Recognition of a Cryptosporidium TPR repeat protein by a minibinder

The target is a TPR repeat protein from Cryptosporidium, possibly a single domain of it.

Target sequence: MPDKDKEIKVLKMQLDSNLSIAYLKLQDYPNAIHYANKALEYESNNLKALHHKCIALFELSEYKQCVECADIALKVEPNNVVFKKVRYNALLKQKQYISKSKKIVSCTI

Starting design: SEEDRRELERLLRLAREAQRIIERLQREVAAEGPGSPETRRLARELEELMEEVDEQFRVVMRALAEANA

Co-folded model of the target and the binder:
Amino acid sequence: MPDKDKEIKVLKMQLDSNLSIAYLKLQDYPNAIHYANKALEYESNNLKALHHKCIALFELSEYKQCVECADIALKVEPNNVVFKKVRYNALLKQKQYISKSKKIVSCTI
Amino acid sequence: SEEDRRELERLLRLAREAQRIIERLQREVAAEGPGSPETRRLARELEELMEEVDEQFRVVMRALAEANA
Repeated sequence: MPDKDKEIKVLKMQLDSNLSIAYLKLQDYPNAIHYANKALEYESNNLKALHHKCIALFELSEYKQCVECADIALKVEPNNVVFKKVRYNALLKQKQYISKSKKIVSCTI
Repeated sequence: SEEDRRELERLLRLAREAQRIIERLQREVAAEGPGSPETRRLARELEELMEEVDEQFRVVMRALAEANA
């Protein structure tokens, strides 16, 4: 039955989403991303799962990937302040790393 | 079929149990932190349970696909 198929997928998506939150609280960011990605397999525009993934990527210092994740969410909701802020903070962190790298290279010459 | 119904019921039981452990884990993290012995025990229990949930989900989805064919 197609309706039962959808019900089971929604159940699994909700469980995977709740797992991603739990792993965020555990500070297990690789698993938080893993379960956020599993939820996104069922609903690619699920804003909660995208947000969990952004948080975990940011904490892993994966700022480029965090920006990419936030951009996906902003295509769904262009005026979403949460994702605009996450994107901005990740870009700022990227700039900080680039500036630090240039100082190190300059000092070694 | 009756076998398909039993497999679905097993999935629902496993999912409810997983949700209960998730909620306990969140409370334990809030109370004792993410590294406490009880938090680590709950996290291991949850990881093992989710392996069962994921396998049972695949069983149920195969059964539903076959019934819809």

The 69-residue binder lays two helices along the target's N-terminal helical region. From the first, Ala15, Ala18 and Ile22 cover target Leu11, Leu15 and Leu19, while Gln19 hydrogen-bonds to target Asn18. From the second, Phe57 and Met61 meet target Ile8, Leu46 and Met50 meet target Leu19, and Asp54 forms salt bridges with target Lys12 and Lys38.

All structures and outcomes here are computed predictions, untested by experiment. Substitutions are always in the binder, and each mutant is built on and compared with the current lead, initially the starting design.

Mutant 1. Gln26Ile/Phe57Tyr improves the modelled interface and becomes the current lead. Gln26 rested against target Lys25, whereas isoleucine only grazes that lysine, Ile21 and Ala22. Tyr57 keeps the ring against target Ile8 and Lys12 but leaves Tyr42. A more polar ring may suit this lysine-rich edge, although the contacts offer no clear explanation.

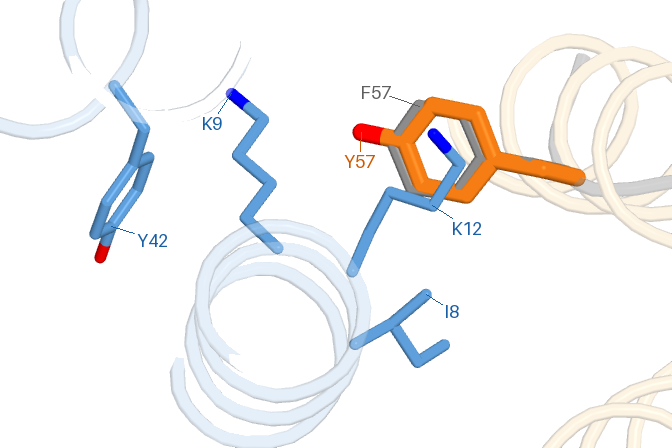
Phe57Tyr beside target Ile8, Lys9, Lys12 and Tyr42, with the old side chain gray, the new one orange and target residues blue. Dashes in these pictures mark polar contacts in a single prediction; the description keeps to bonds found in a majority of the models.

Mutant 2. Met50Leu/Tyr57Gln/Met61Lys brings a large predicted loss. In the second helix, Leu50 keeps target Leu19 but no longer reaches Leu15. Gln57 and Lys61 both give up target Ile8, and Asp54 loses its salt bridge to target Lys38. Poorer coverage of hydrophobic side chains is a likely cause.

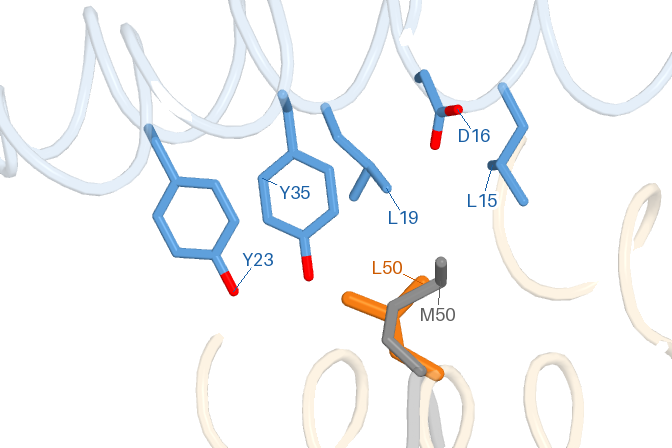
Met50Leu with target Leu15, Asp16, Leu19, Tyr23 and Tyr35.

Mutant 3. With Val29Tyr/Pro34Leu/Val53Met, the modelled interface deteriorates sharply. Previously, Val29 touched target Lys25, the loop residue Pro34 touched target Leu26, and Val53 touched target Lys12. The mutant cannot be placed reliably, so its contacts are unknown. Larger side chains may crowd the site, or the loop may need proline's rigidity.

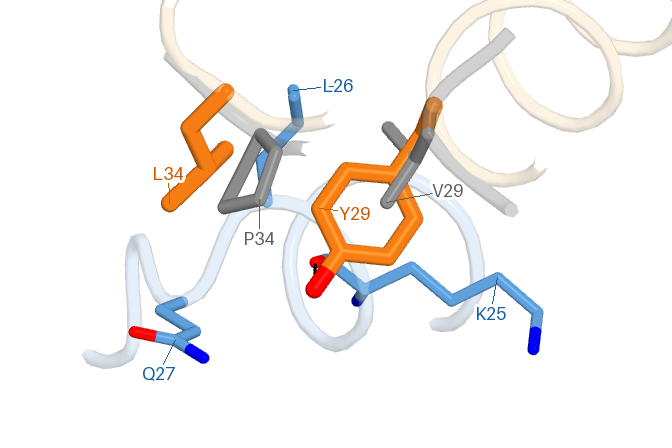
Pro34Leu and Val29Tyr near target Lys25, Leu26 and Gln27.

Mutant 4. Ala15Met/Ala43Leu/Asn68Ile yields a predicted gain and is carried forward. Met15 extends from target Leu11 to Lys12 and Leu15. Where Ala43 only brushed target Leu26, leucine lies against both Leu26 and Tyr23, and binder Glu47 now hydrogen-bonds to that tyrosine. Ile68 loses a faint contact with target Met1. Added nonpolar burial plausibly helps, but no single substitution can be credited.

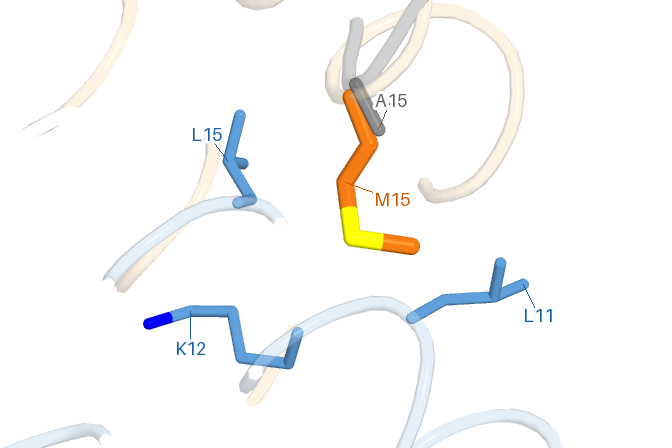
Ala15Met with target Leu11, Lys12 and Leu15.

Mutant 5. Leu12Ile/Ile22Trp makes the modelled interface deteriorate. Position 12 merely trades a glancing contact with target Leu11 for one with Ile8. Trp22 hydrogen-bonds to the backbone of target Asn18 and reaches Ile21, but abandons Leu19. The new bond may be poor compensation for the lost fit between aliphatic side chains.

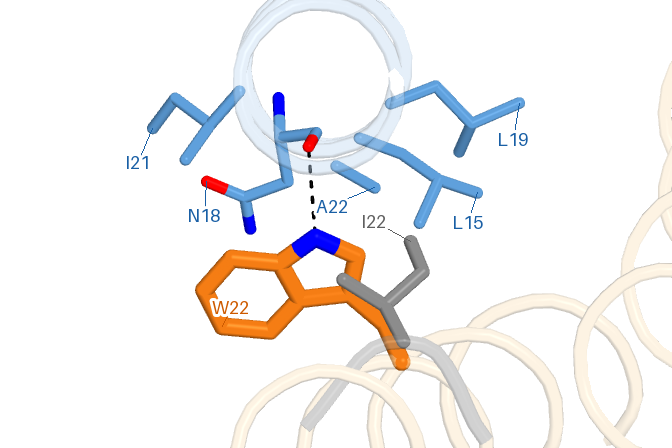
Ile22Trp among target Leu15, Asn18, Leu19, Ile21 and Ala22.

Mutant 6. Leu11Trp/Ile26Met/Met50Phe produces a large predicted loss. In the current lead, binder Leu11 skims target Ile8, Ile26 sits on target Ala22, and Met50 spans target Leu15 and Leu19. No dependable binding arrangement emerges for the mutant. Rigid rings may not fit where flexible chains did, though the cause remains unresolved.

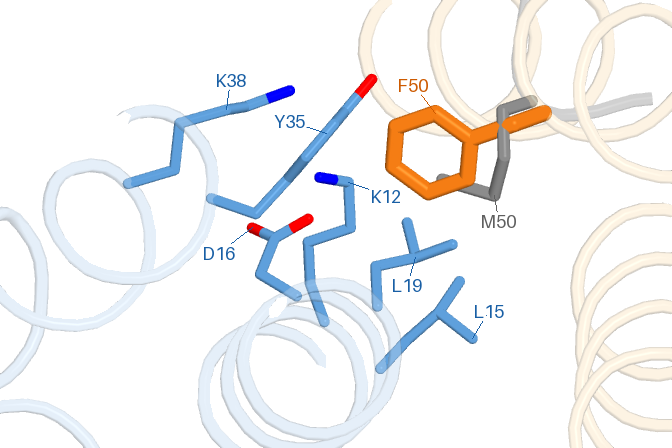
Met50Phe with target Lys12, Leu15, Asp16, Leu19, Tyr35 and Lys38.

Mutant 7. For Leu25Val/Glu47Met, the predicted loss is large. Valine keeps leucine's marginal contacts with target Ala22 and Leu26. Met47 exchanges the hydrogen bond to target Tyr23 for packing against Tyr23 and Leu19. This is the greater chemical change, suggesting that a polar group is better suited beside the tyrosine hydroxyl.

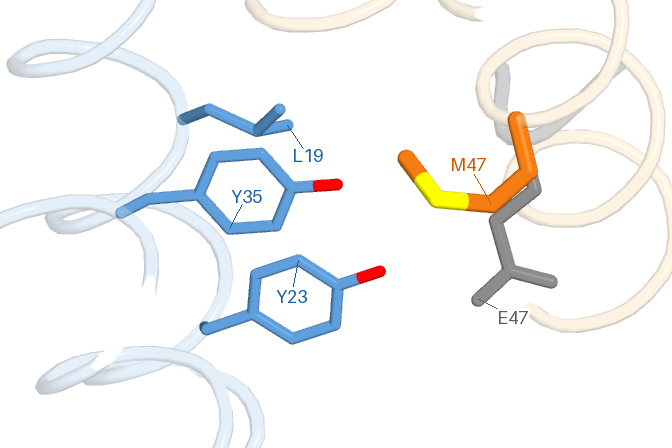
Glu47Met near target Leu19, Tyr23 and Tyr35.

Mutant 8. Leu46Ser/Tyr57Trp causes the modelled interface to deteriorate markedly. Small, polar Ser46 loses leucine's hold on target Leu19. Trp57 adds target Lys9 and Tyr42 to Ile8 and Lys12, but binder Gln19 loses its hydrogen bond to target Asn18. Either a gap beside Leu19 or displacement by the bigger ring could be responsible.

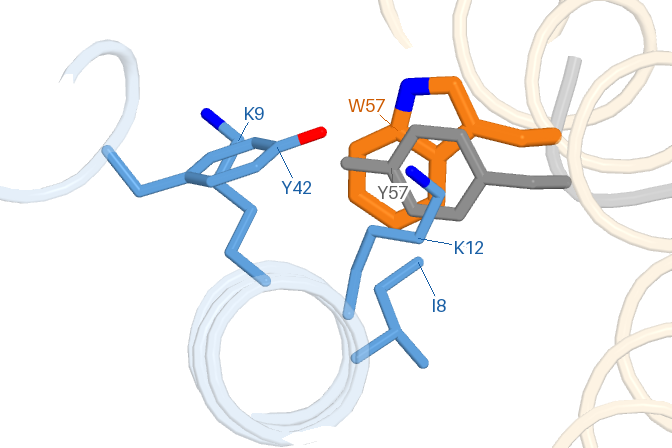
Tyr57Trp with target Ile8, Lys9, Lys12 and Tyr42.

Mutant 9. Gln19Arg/Met50Gln leads to a steep predicted loss. Arg19 forfeits the hydrogen bond to target Asn18 and makes only slight contact with Leu15. Gln50 retains target Leu19 but releases Leu15. Both a lost polar partner and an amide placed against leucine may contribute.

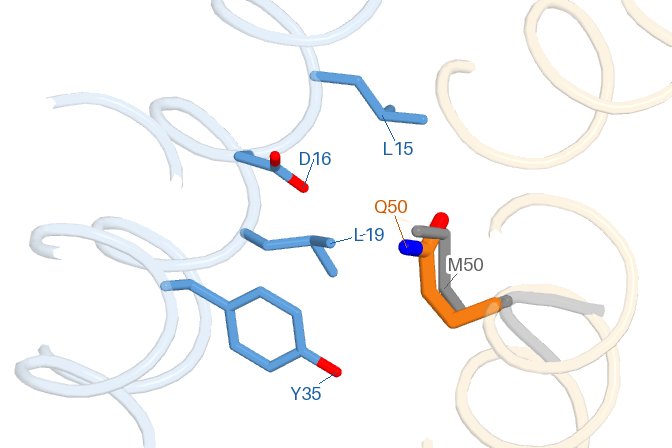
Met50Gln with target Leu15, Asp16, Leu19 and Tyr35.

Mutant 10. With Leu12Tyr/Ile68Asn, the modelled interface improves, giving a new current lead. Leu12 hardly reached target Leu11, whereas tyrosine lies against it and hydrogen-bonds to target Glu7. Asn68 restores the starting residue and its faint touch on target Met1. Tyrosine is the likelier contributor, since its ring and hydroxyl match adjacent nonpolar and acidic groups.

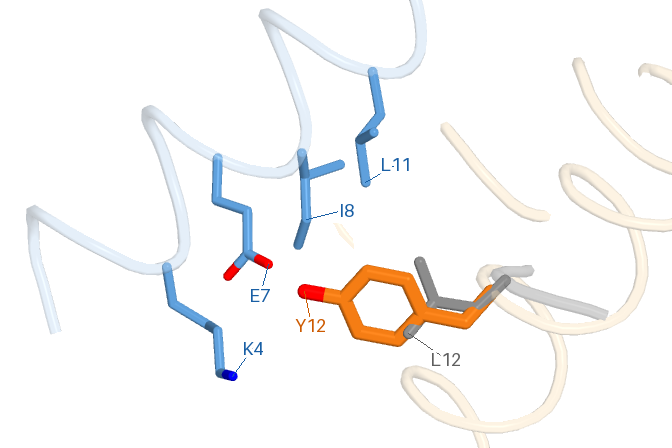
Leu12Tyr beside target Lys4, Glu7, Ile8 and Leu11.

Mutant 11. Leu43Ala/Asp54Glu leaves the modelled interface about level and is not adopted. Ala43 withdraws from target Tyr23 and only brushes Leu26, and binder Glu47 loses its hydrogen bond. Glu54 preserves the salt bridges to target Lys12 and Lys38, though it lies near the like-charged Asp16. The Tyr23 contacts thus appear dispensable here, so the lost hydrogen bond alone may not explain mutant 7.

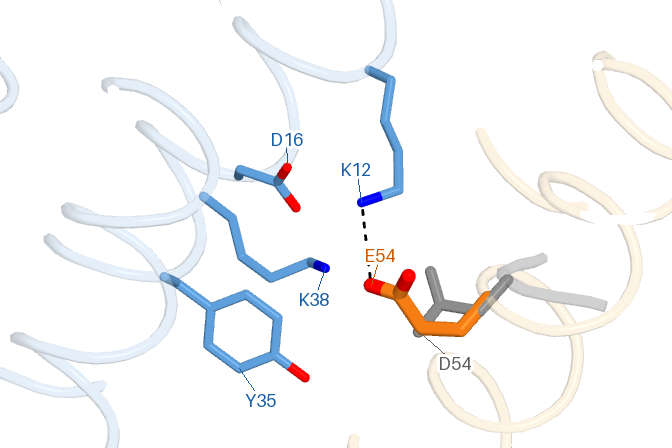
Asp54Glu with target Lys12, Asp16, Tyr35 and Lys38.

Mutant 12. Leu11Lys/Leu43Pro/Met50Gln gives a predicted loss. Lys11 drops a marginal contact with target Ile8. Pro43 keeps target Leu26 but not Tyr23, and may distort the second helix. Gln50 hydrogen-bonds to target Tyr23 and Tyr35, yet again leaves Leu15, as does binder Ala18. The new bonds apparently fail to offset the disruption.

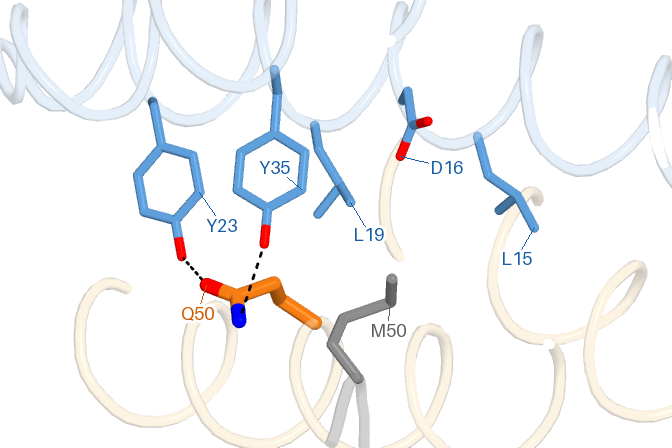
Met50Gln among target Leu15, Asp16, Leu19, Tyr23 and Tyr35.

Mutant 13. Glu7Asn/Met15Ala makes little predicted difference, and the current lead stands. Binder position 7 has no lasting target contact with either side chain. Ala15 keeps target Leu11 but loses Leu15, while binder Leu11, Tyr12 and Val60 settle against target Ile8, perhaps compensating.

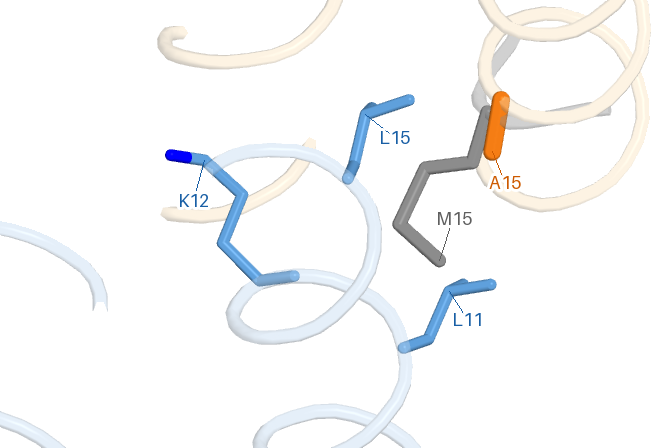
Met15Ala with target Leu11, Lys12 and Leu15.

Mutant 14. Under Leu25Val/Asp54Glu, the modelled interface is essentially unchanged, so neither substitution is kept. Val25 rests on target Leu26, which leucine only grazed, and Glu54 again pairs with target Lys12 and Lys38. The long, flexible lysines seem to accept either acid. Tolerance of valine here also points toward Glu47Met as the liability in mutant 7.

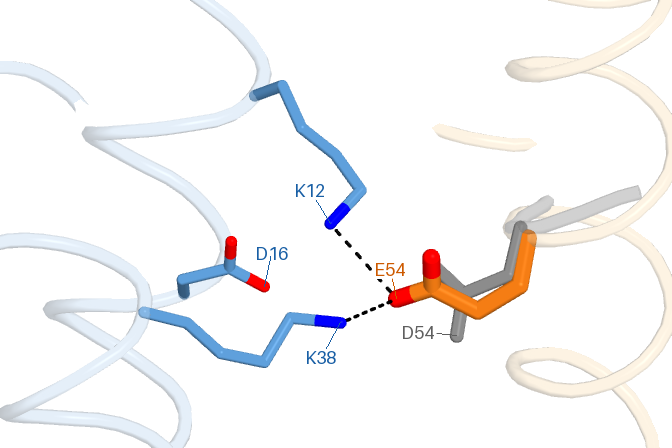
Asp54Glu beside target Lys12, Asp16 and Lys38.

Mutant 15. Arg20Glu/Glu23Gly is neutral in the prediction and is set aside. Neither of these first-helix positions engages the target before or after, which probably explains why a charge reversal and the removal of a side chain matter so little.

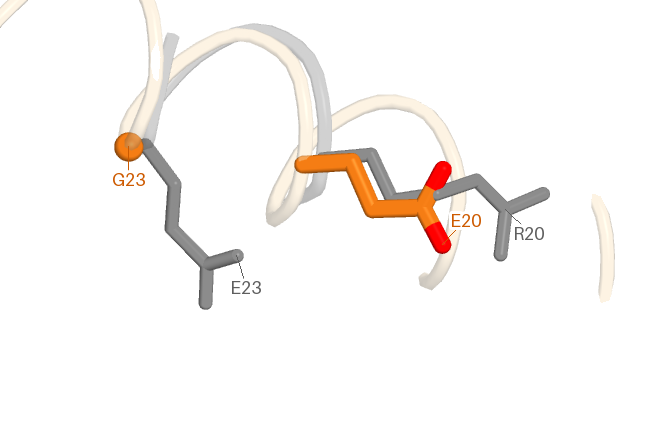
Arg20Glu and Glu23Gly, with no target residue close enough to be drawn.

Mutant 16. Met15Ala/Ile22Gly/Arg24Glu results in a large predicted loss. Ala15 still touches target Leu11 and Leu15, and position 24 stays clear of the target. Gly22 surrenders isoleucine's contacts with target Asn18 and Leu19, and the hydrogen bond from binder Gln19 also disappears. Since Met15Ala was tolerated in mutant 13, the main suspect is glycine, which leaves a void and may loosen the helix.

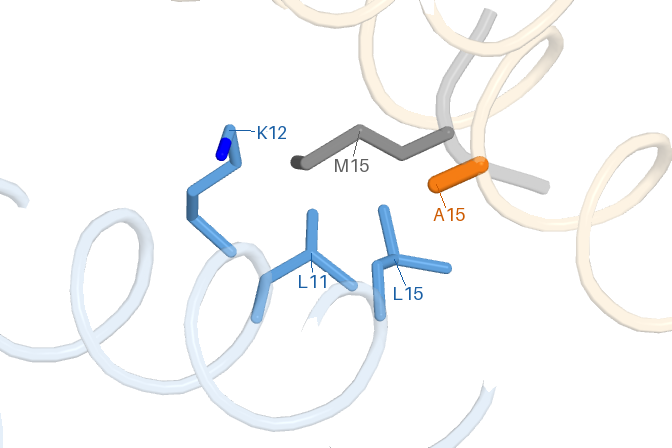
Met15Ala near target Leu11, Lys12 and Leu15.

The best design overall is mutant 10, which carries Leu12Tyr/Ala15Met/Gln26Ile/Ala43Leu/Phe57Tyr relative to the start. Its modelled interface is greatly improved and is predicted with confidence.

Final design: SEEDRRELERLYRLMREAQRIIERLIREVAAEGPGSPETRRLLRELEELMEEVDEQYRVVMRALAEANA

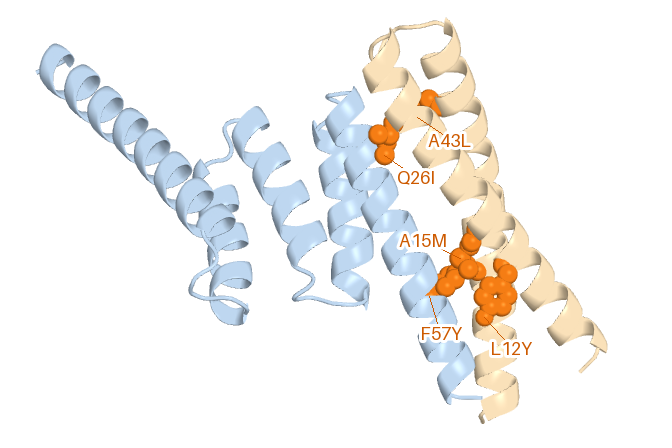
The whole final complex, with the target pale blue, the binder pale orange and side chains that differ from the start as orange spheres.

The predictions favor a binder that covers the target's hydrophobic stripe of Ile8, Leu11, Leu15 and Leu19 with closely fitting side chains. Binder Ile22, Leu46 and Met50 appear central, converging on target Leu19, with methionine also reaching Leu15. Every mutant altering one of them fares worse, although always alongside other substitutions. Tyr57 and Met61 cover target Ile8, and Tyr12 combines packing on target Leu11 with a hydrogen bond to Glu7.

Around this core, the favored pattern is glutamine at binder position 19 for target Asn18, either acid at 54 for target Lys12 and Lys38, and probably glutamate rather than methionine at 47. Binder positions 15, 25 and 43 accept smaller nonpolar residues, while 7, 20 and 23 appear permissive. The predictions argue against polar residues or glycine over the stripe, bulkier rings at 22, 50 or 57, and added bulk in and around the loop.